A tryptophan flanked by lysine and phenylalanine marks one loop of the target, the MYST-type histone acetyltransferase domain of Caenorhabditis elegans lsy-12. Its partner here is a 65-residue minibinder.

Target: EQARLPERIHFGAFIMKTWYGSPFPAEFINVKKLFICEFCFFYARSDEIMQNHAKKCMLRAPPGLEIYRKGDISVFEVDGRLQKEYCQTLCLVSRMFLESKTVFYDTEPFFFYIVTINDDIGCHFAGYFSKEKYEPDVNNLSCIMTLPCYQEMGLGRFLIDISYALSRKEKWFGGPEQPLSELGRKAYGGYWRTTIASCLGRLKDELEFGSGISIKMIADDTGVNCHDILEVVCSLGWAKPVDPDEKNHYKLEWDVDWDMVSIILRESEASKETKVQYDPECLDWVP

Starting binder: MEEVKLNLFDIEYDIELIMELSGLSKEQAKMVWRRIQGKAGLEIEDGYLSISLEEFKKVVEKVRE

Co-folded model of the target and the binder:
């Protein structure tokens, strides 16, 4: 496996080792160190070229509509049709940190939701997810990536939260495009476990008054689609299909491990000290 | 039948049922299945998801386009 090129990128104030290669145009195919403007995604083979660009570049935020702002965190909606070059380069950059990304140039069907960390210089790109424009009912997220230099801040979960918030505003139970990568499976597994555990905690009083747990209760509360909920609760052993009735209909038996729910919620609460949190009051978006 | 019931535990059964009721290809039936999973307001009981035949036909027509 010698084809991991570029090996490193210079991106704003950071130098990052790539995880995978990316299919940059032929004149860049053998470049080991690539320089990328963090604001407009202009890229170059040398520091000198990038320094000259930096003196002239006027862009200080993603070229899109700001839909979220809290503190120094913003999210911008960037149209893959209107900002084709930016989004295509974003796809090339994201491939360096995503093992199996196949769409790089056909960006027109997508919106790109970009999270930035802001300071006096500008809104610094930290990660994104993409979402199809014309069939929002099918998936609320296609690709997601956070830059290694901004990992450990909870931006992945934050972006997933945004994707589900959009689904809830669209009045649809959502979920990511399938199949998930290995990293995607782990990220969503963690997200779903915490989200469903929180839901069960909120519904506990209803459950004590004789209301049974149902997939619909969880879907209505969380916006997570039914299949994803079922898969998670079954994998945790919190629900299982039991003997069919005489019409061959399965019943869903619930046996929630409330000790595990408590553990999940404590770990989630502890992480809030150091992780970016989604605040629904700071989202300004309509479908 | 006045409603379609999908078994959340048996996706292959669901896909075949959708194909039989709609005449769609397997790939199109998977799209119908995915869209039904996302529809808010459907009845869900004991791992079964129920959609009226009227709503089912609307989803089928949207996928056919």
């Amino acid at each position: 496996e010698q084809a991991r090129l570029p090996e490193r990128i210079h991106f704003g104030a950071f130098i990052m080792k790539t995880w995978y290669g990316s299919p940059f145009p032929a004149e860049f195919i053998n470049v080991k160190k690539l320089f990328i403007c963090e604001f407009c995604f202009f890229y170059a083979r040398s520091d000198e070229i990038m320094q000259n660009h930096a003196k002239k570049c006027m862009l200080r935020a993603p070229p899109g509509l700001e839909i979220y702002r809290k503190g120094d965190i913003s999210v911008f909606e960037v149209d893959g049709r209107l900002q084709k070059e930016y989004c295509q380069t974003l796809c090339l950059v994201s491939r360096m940190f995503l093992e199996s990304k196949t769409v790089f140039y056909d960006t027109e069907p997508f919106f790109f939701y970009i999270v930035t960390i802001n300071d006096d210089i500008g809104c610094h790109f930290a990660g994104y997810f993409s979402k199809e424009k014309y069939e929002p009912d099918v998936n609320n997220l296609s690709c997601i990536m956070t830059l290694p230099c901004y990992q450990e801040m909870g931006l992945g979960r934050f972006l997933i939260d945004i994707s589900y918030a959009l689904s809830r505003k669209e009045k649809w139970f959502g979920g990511p495009e399938q199949p998930l990568s290995e990293l995607g499976r782990k990220a969503y597994g963690g997200y779903w476990r915490t989200t469903i555990a929180s839901c069960l905690g909120r519904l506990k009083d209803e459950l004590e008054f004789g209301s049974g747990i149902s997939i619909k209760m969880i879907a209505d509360d969380t916006g997570v689609n039914c299949h994803d909920i079922l898969e998670v609760v079954c994998s945790l052993g919190w629900a299982k299909p039991v003997d069919p009735d005489e019409k061959n209909h399965y019943k869903l038996e619930w046996d929630v491990d409330w000790d595990m729910v408590s553990i999940i919620l404590r770990e989630s609460e502890a992480s809030k000290e150091t992780k970016v949190q989604y605040d629904p009051e700071c989202l300004d978006w309509v479908p | 039948m006045e409603e379609v019931k999908l078994n959340l535990f048996d996706i292959e059964y669901d896909i075949e049922l959708i194909m039989e009721l709609s005449g769609l290809s397997k790939e199109q039936a998977k799209m119908v299945w995915r869209r039904i999973q996302g529809k808010a307001g459907l009845e869900i009981e004991d791992g079964y998801l129920s959609i009226s035949l009227e709503e089912f036909k609307k989803v089928v027509e949207k996928v056919r386009e």

All structures, and all verdicts on whether binding rises, falls or holds, come from computation rather than measurement. Each mutant is made from, and compared with, the best design so far, called the template. Residues numbered up to 65 are the binder's, and higher numbers are the target's.

## Mutant 1

Is the R34H/I44K mutant a stronger or weaker binder than the template?

Prediction: Much weaker. In the template, R34 on helix 2 hydrogen-bonds to N139 and the backbone of V138 and P176, while I44 on strand 2 rests against I215, K216 and C226. Histidine lacks arginine's reach, and lysine brings charge to a largely nonpolar contact. Either could be responsible, and the mutant cannot be placed reliably on the target.

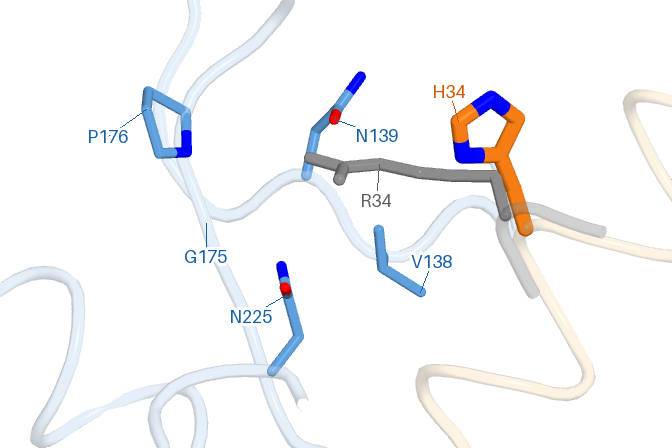
R34H near V138, N139 and P176, with the old side chain gray, the new one orange and the target blue. Here and below, any dashes link polar atoms that lie close in one sampled model; the text follows the consensus of the predictions, so the two can differ.

## Mutant 2

Should the loop replacements K39R and A40S be avoided?

Prediction: Not necessarily; together they are neutral. Arginine lies against W172, as lysine does. Serine keeps alanine's contact with F173 and adds a hydrogen bond to the K171 backbone, perhaps only making up for the water it displaces. The template stays.

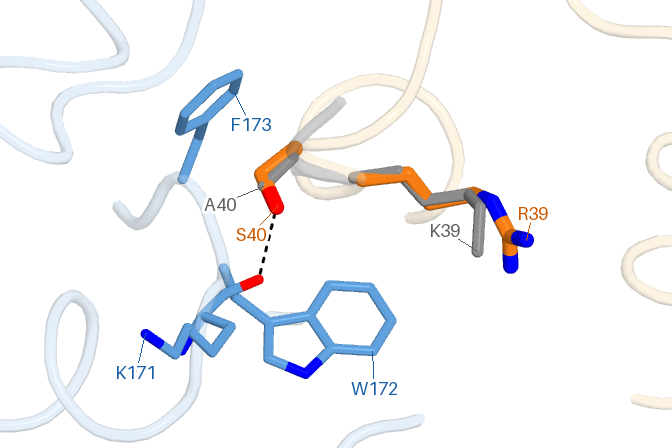
K39R and A40S beside K171, W172 and F173.

## Mutant 3

How does L49V affect binding?

Prediction: Binding is essentially unaltered. L49, on strand 3, only grazes C226, and the shorter valine makes no lasting target contact. Little is lost, and leucine remains.

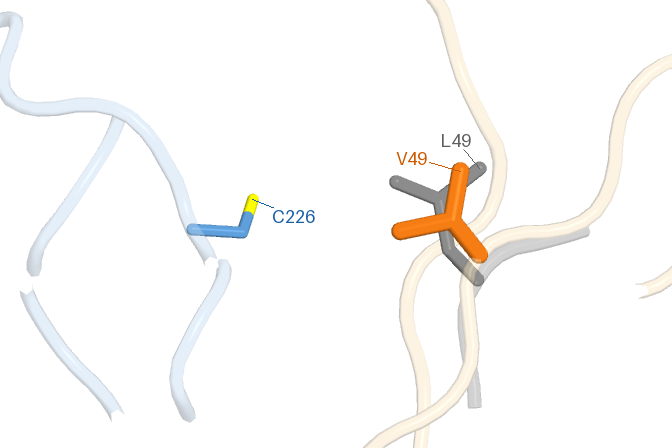
L49V with the target's C226.

## Mutant 4

Does D46Q make a stronger or weaker binder?

Prediction: Neither; it is about on par. Glutamine keeps this loop position against K251 but gives up aspartate's hydrogen bond to the L252 backbone. R35 also loses its salt bridge to D137. New contacts, from N7 to N248 and Y250 and from F9 to C234, may compensate. The template is unchanged.

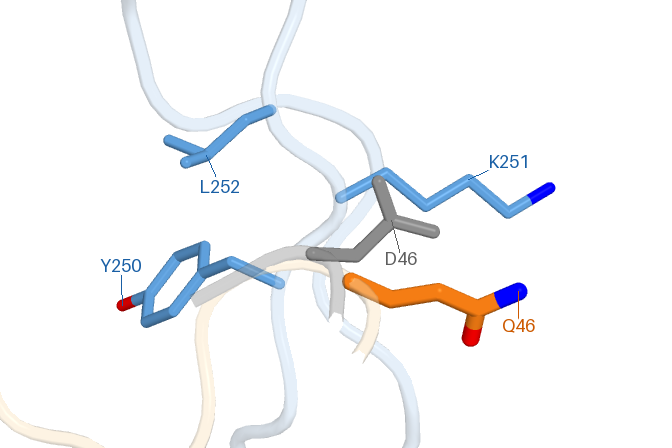
D46Q beside Y250, K251 and L252.

## Mutant 5

Should G38K be avoided?

Prediction: Yes, binding drops. G38, on helix 2, makes a main-chain hydrogen bond with F173, so it sits very close to the target. No dependable bound structure emerges with lysine, whose long, charged side chain may not fit there.

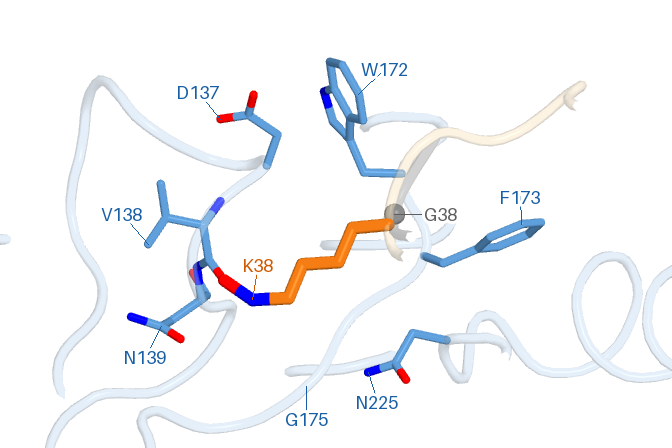
G38K among D137, V138, F173 and N225.

## Mutant 6

What is the effect of G38N?

Prediction: Binding improves greatly. Asparagine keeps the main-chain bond, leans on F173, and hydrogen-bonds to N225 and the backbone of D137 and V138. M31 also comes to touch V138. A compact amide, able to donate and accept hydrogen bonds, seems to suit polar groups that glycine cannot reach. This mutant becomes the template.

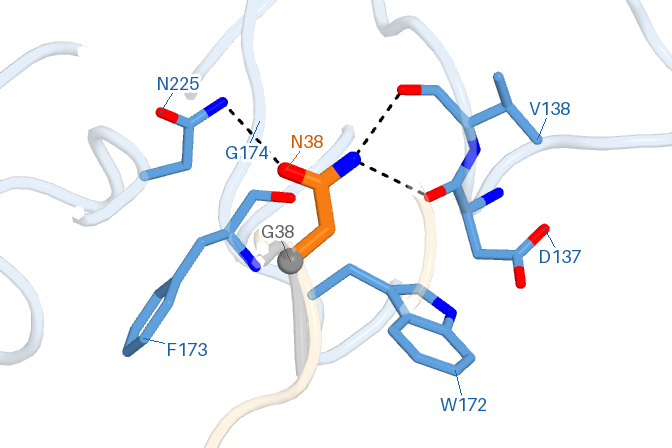
G38N among D137, V138, F173 and N225.

## Mutant 7

Is F9V/Y48E stronger or weaker than the template?

Prediction: Weaker. The loop residue F9 covers L230, P241 and L252, whereas valine reaches only P241 and Y250. On strand 3, Y48 lies along H249 and Y250 and bonds to the N248 and Y250 backbone; glutamate offers just a hydrogen bond to H249. Lost aromatic surface probably hurts, though the two effects cannot be separated.

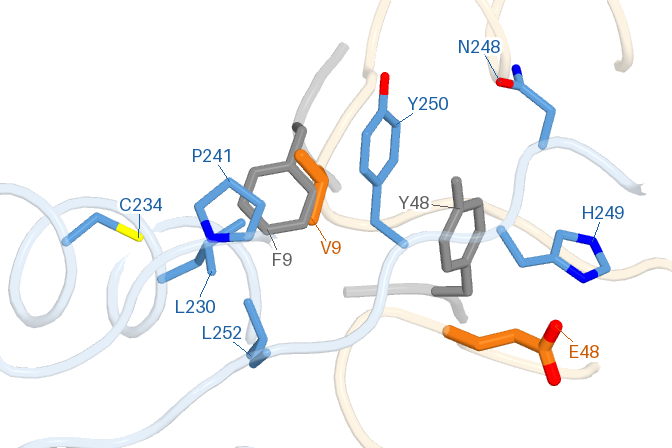
F9V and Y48E near L230, P241, H249, Y250 and L252.

## Mutant 8

Should K5Q with D46I be avoided?

Prediction: Yes, binding falls sharply. K5, on strand 1, hardly meets H249, while D46 contacts Y250 through L252 and bonds to the L252 backbone. Isoleucine's side chain cannot hydrogen-bond, making it the likelier cause, but the pairing and the lack of a trustworthy bound structure leave this uncertain.

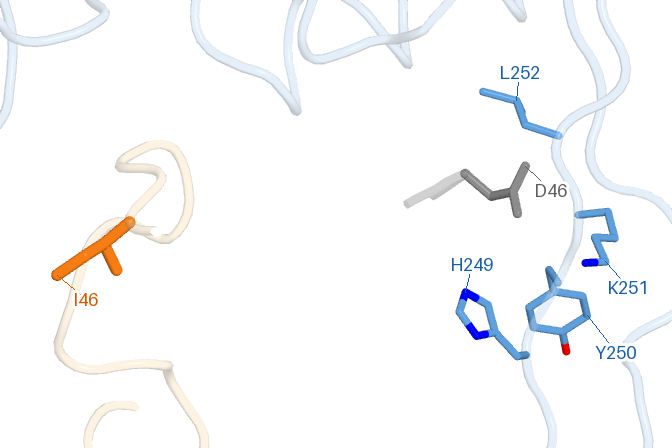
D46I laid onto the template's pose, beside Y250, K251 and L252.

## Mutant 9

How does pairing K39R with A40P affect binding?

Prediction: Binding improves. R39 keeps lysine's contact with W172, and proline touches both W172 and F173, where alanine meets only F173. F9, Q37 and N38 gain packing, though D46 loses its bond to L252. Proline may stiffen the loop against the aromatic rings, but neither replacement is tested alone. Both enter the template.

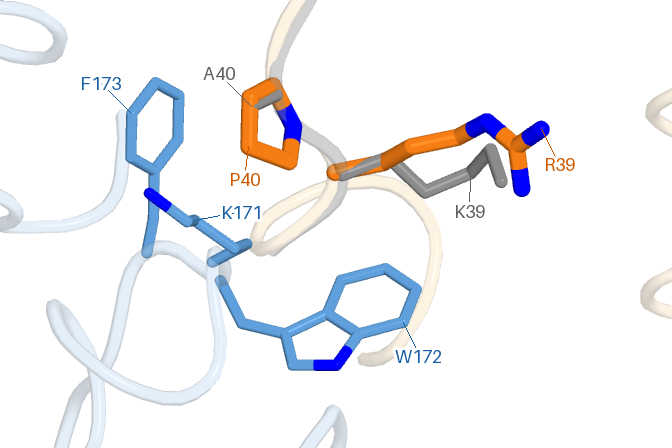
K39R and A40P beside K171, W172 and F173.

## Mutant 10

Does L42M/D46N bind more strongly or more weakly?

Prediction: More weakly. At loop position 42, leucine and methionine both just brush K216. D46 is only lightly engaged in this template, and asparagine settles against K251. The contacts do not explain the drop.

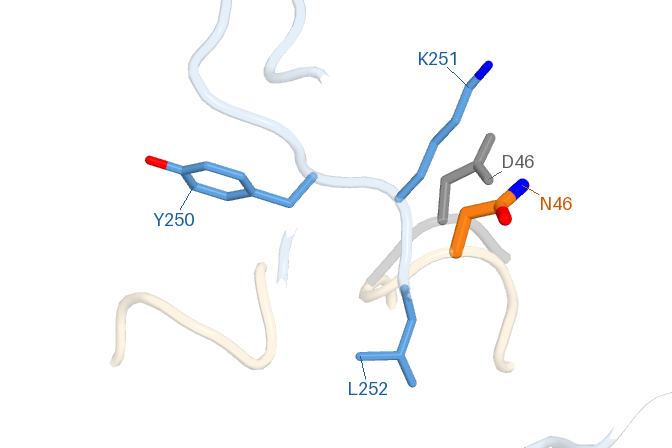
D46N beside Y250, K251 and L252.

## Mutant 11

Should N38S with K62F be avoided?

Prediction: Yes, binding declines. Serine keeps the main-chain bond to F173 but loses asparagine's bonds to D137, V138 and N225. On helix 3, phenylalanine trades lysine's salt bridge with D137 for contact with P136, and R34 lets go of V138. Both replacements remove polar links to the same target loop, so either may contribute.

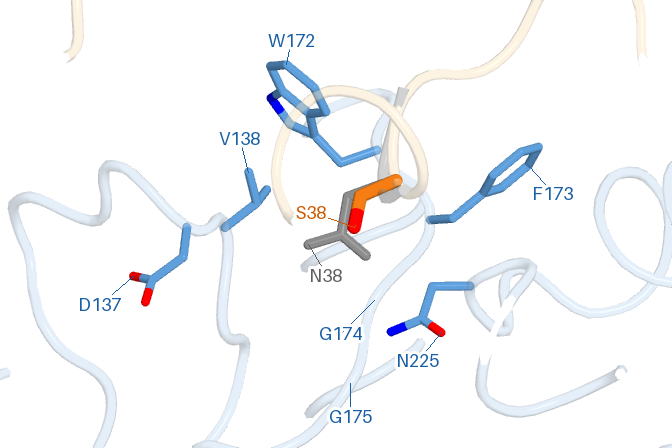
N38S among D137, V138, F173 and N225.

## Mutant 12

What effect does L49V have on the current template?

Prediction: Binding improves. Neither side chain holds a contact with the target, yet L8 gains H227 and L230, and D46 regains its bond to L252. Valine favours strands and may act indirectly by adjusting the binder's fold. Neutral earlier, it evidently depends on context, and it now joins the template.

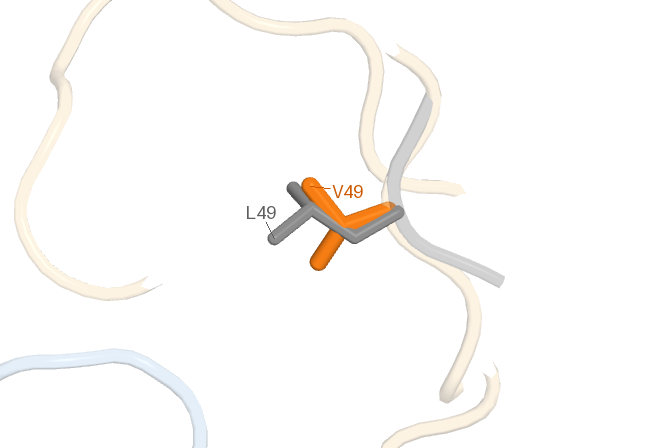
L49V, with no target residue near enough to draw.

## Mutant 13

Is the D46L mutant stronger or weaker?

Prediction: Much weaker. Leucine still touches K251 but loses both the packing and the hydrogen bond with L252, while L8 and Q37 lose packing against H227. Glutamine gives up the same bond harmlessly in an earlier template, so leucine's nonpolar, branched side chain may be the larger problem.

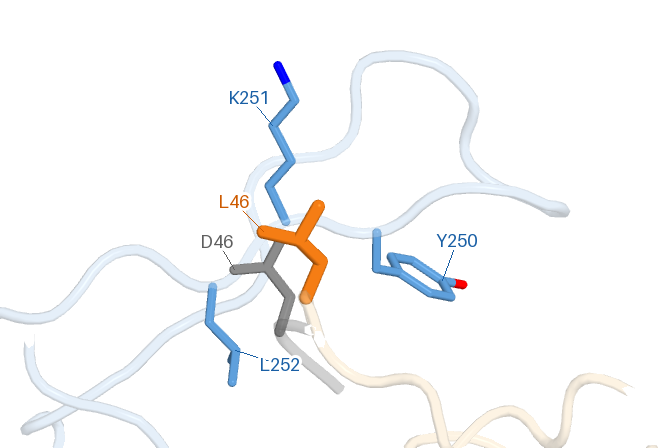
D46L beside Y250, K251 and L252.

## Mutant 14

Should P40L be avoided?

Prediction: Yes, binding drops steeply. Leucine keeps W172 and F173 and even adds K171, but packing is lost between Q37 and H227, N38 and D137, and D46 and L252. Its bulk may nudge the binder out of place, a problem the compact alanine, serine and proline would avoid.

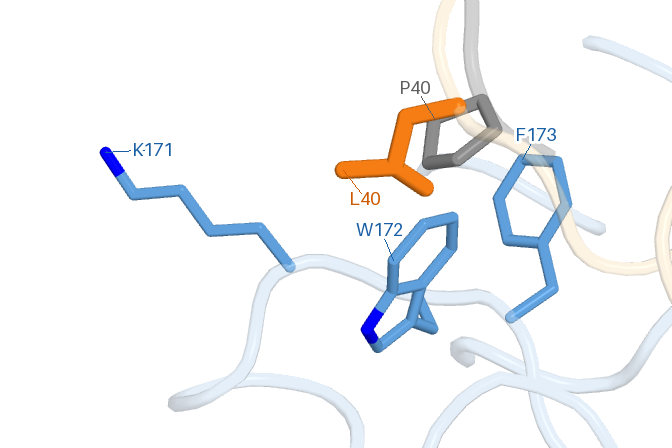
P40L beside K171, W172 and F173.

## What the target wants

The best design is mutant 12, which carries G38N, K39R, A40P and L49V. It has a confidently modelled interface and is predicted to bind far better than the start.

Final binder: MEEVKLNLFDIEYDIELIMELSGLSKEQAKMVWRRIQNRPGLEIEDGYVSISLEEFKKVVEKVRE

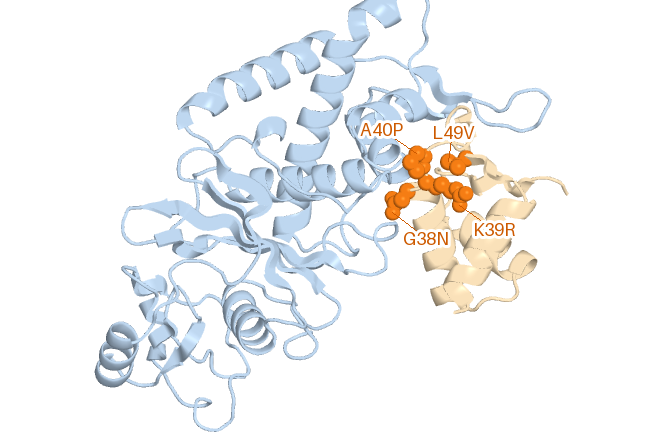
The final complex, with the target pale blue, the binder pale orange and the changed side chains as orange spheres.

The predictions favour a polar network on helix 2, centred on asparagine at 38 bonding to D137, V138 and N225. R34 reaches N139 and nearby backbone, while R35 and K62 pair with the acidic E135–D137 stretch. Against W172 and F173, they favour arginine at 39 together with a compact proline at 40.

Nonpolar and aromatic side chains carry the rest: L8, I11 and W33 around H227, F9 on L230, P241 and L252, I44 by I215 and C226, and Y48 along H249 and Y250. Of these, F9, I44 and Y48 are probed only in pairs, and the others not at all. Position 46 does best with aspartate, with glutamine tolerated early on, and valine at 49 helps in the later template.

The predictions argue against lysine at 38, leucine at 40, branched nonpolar residues at 46, and shrinking the aromatics at 9 and 48 together.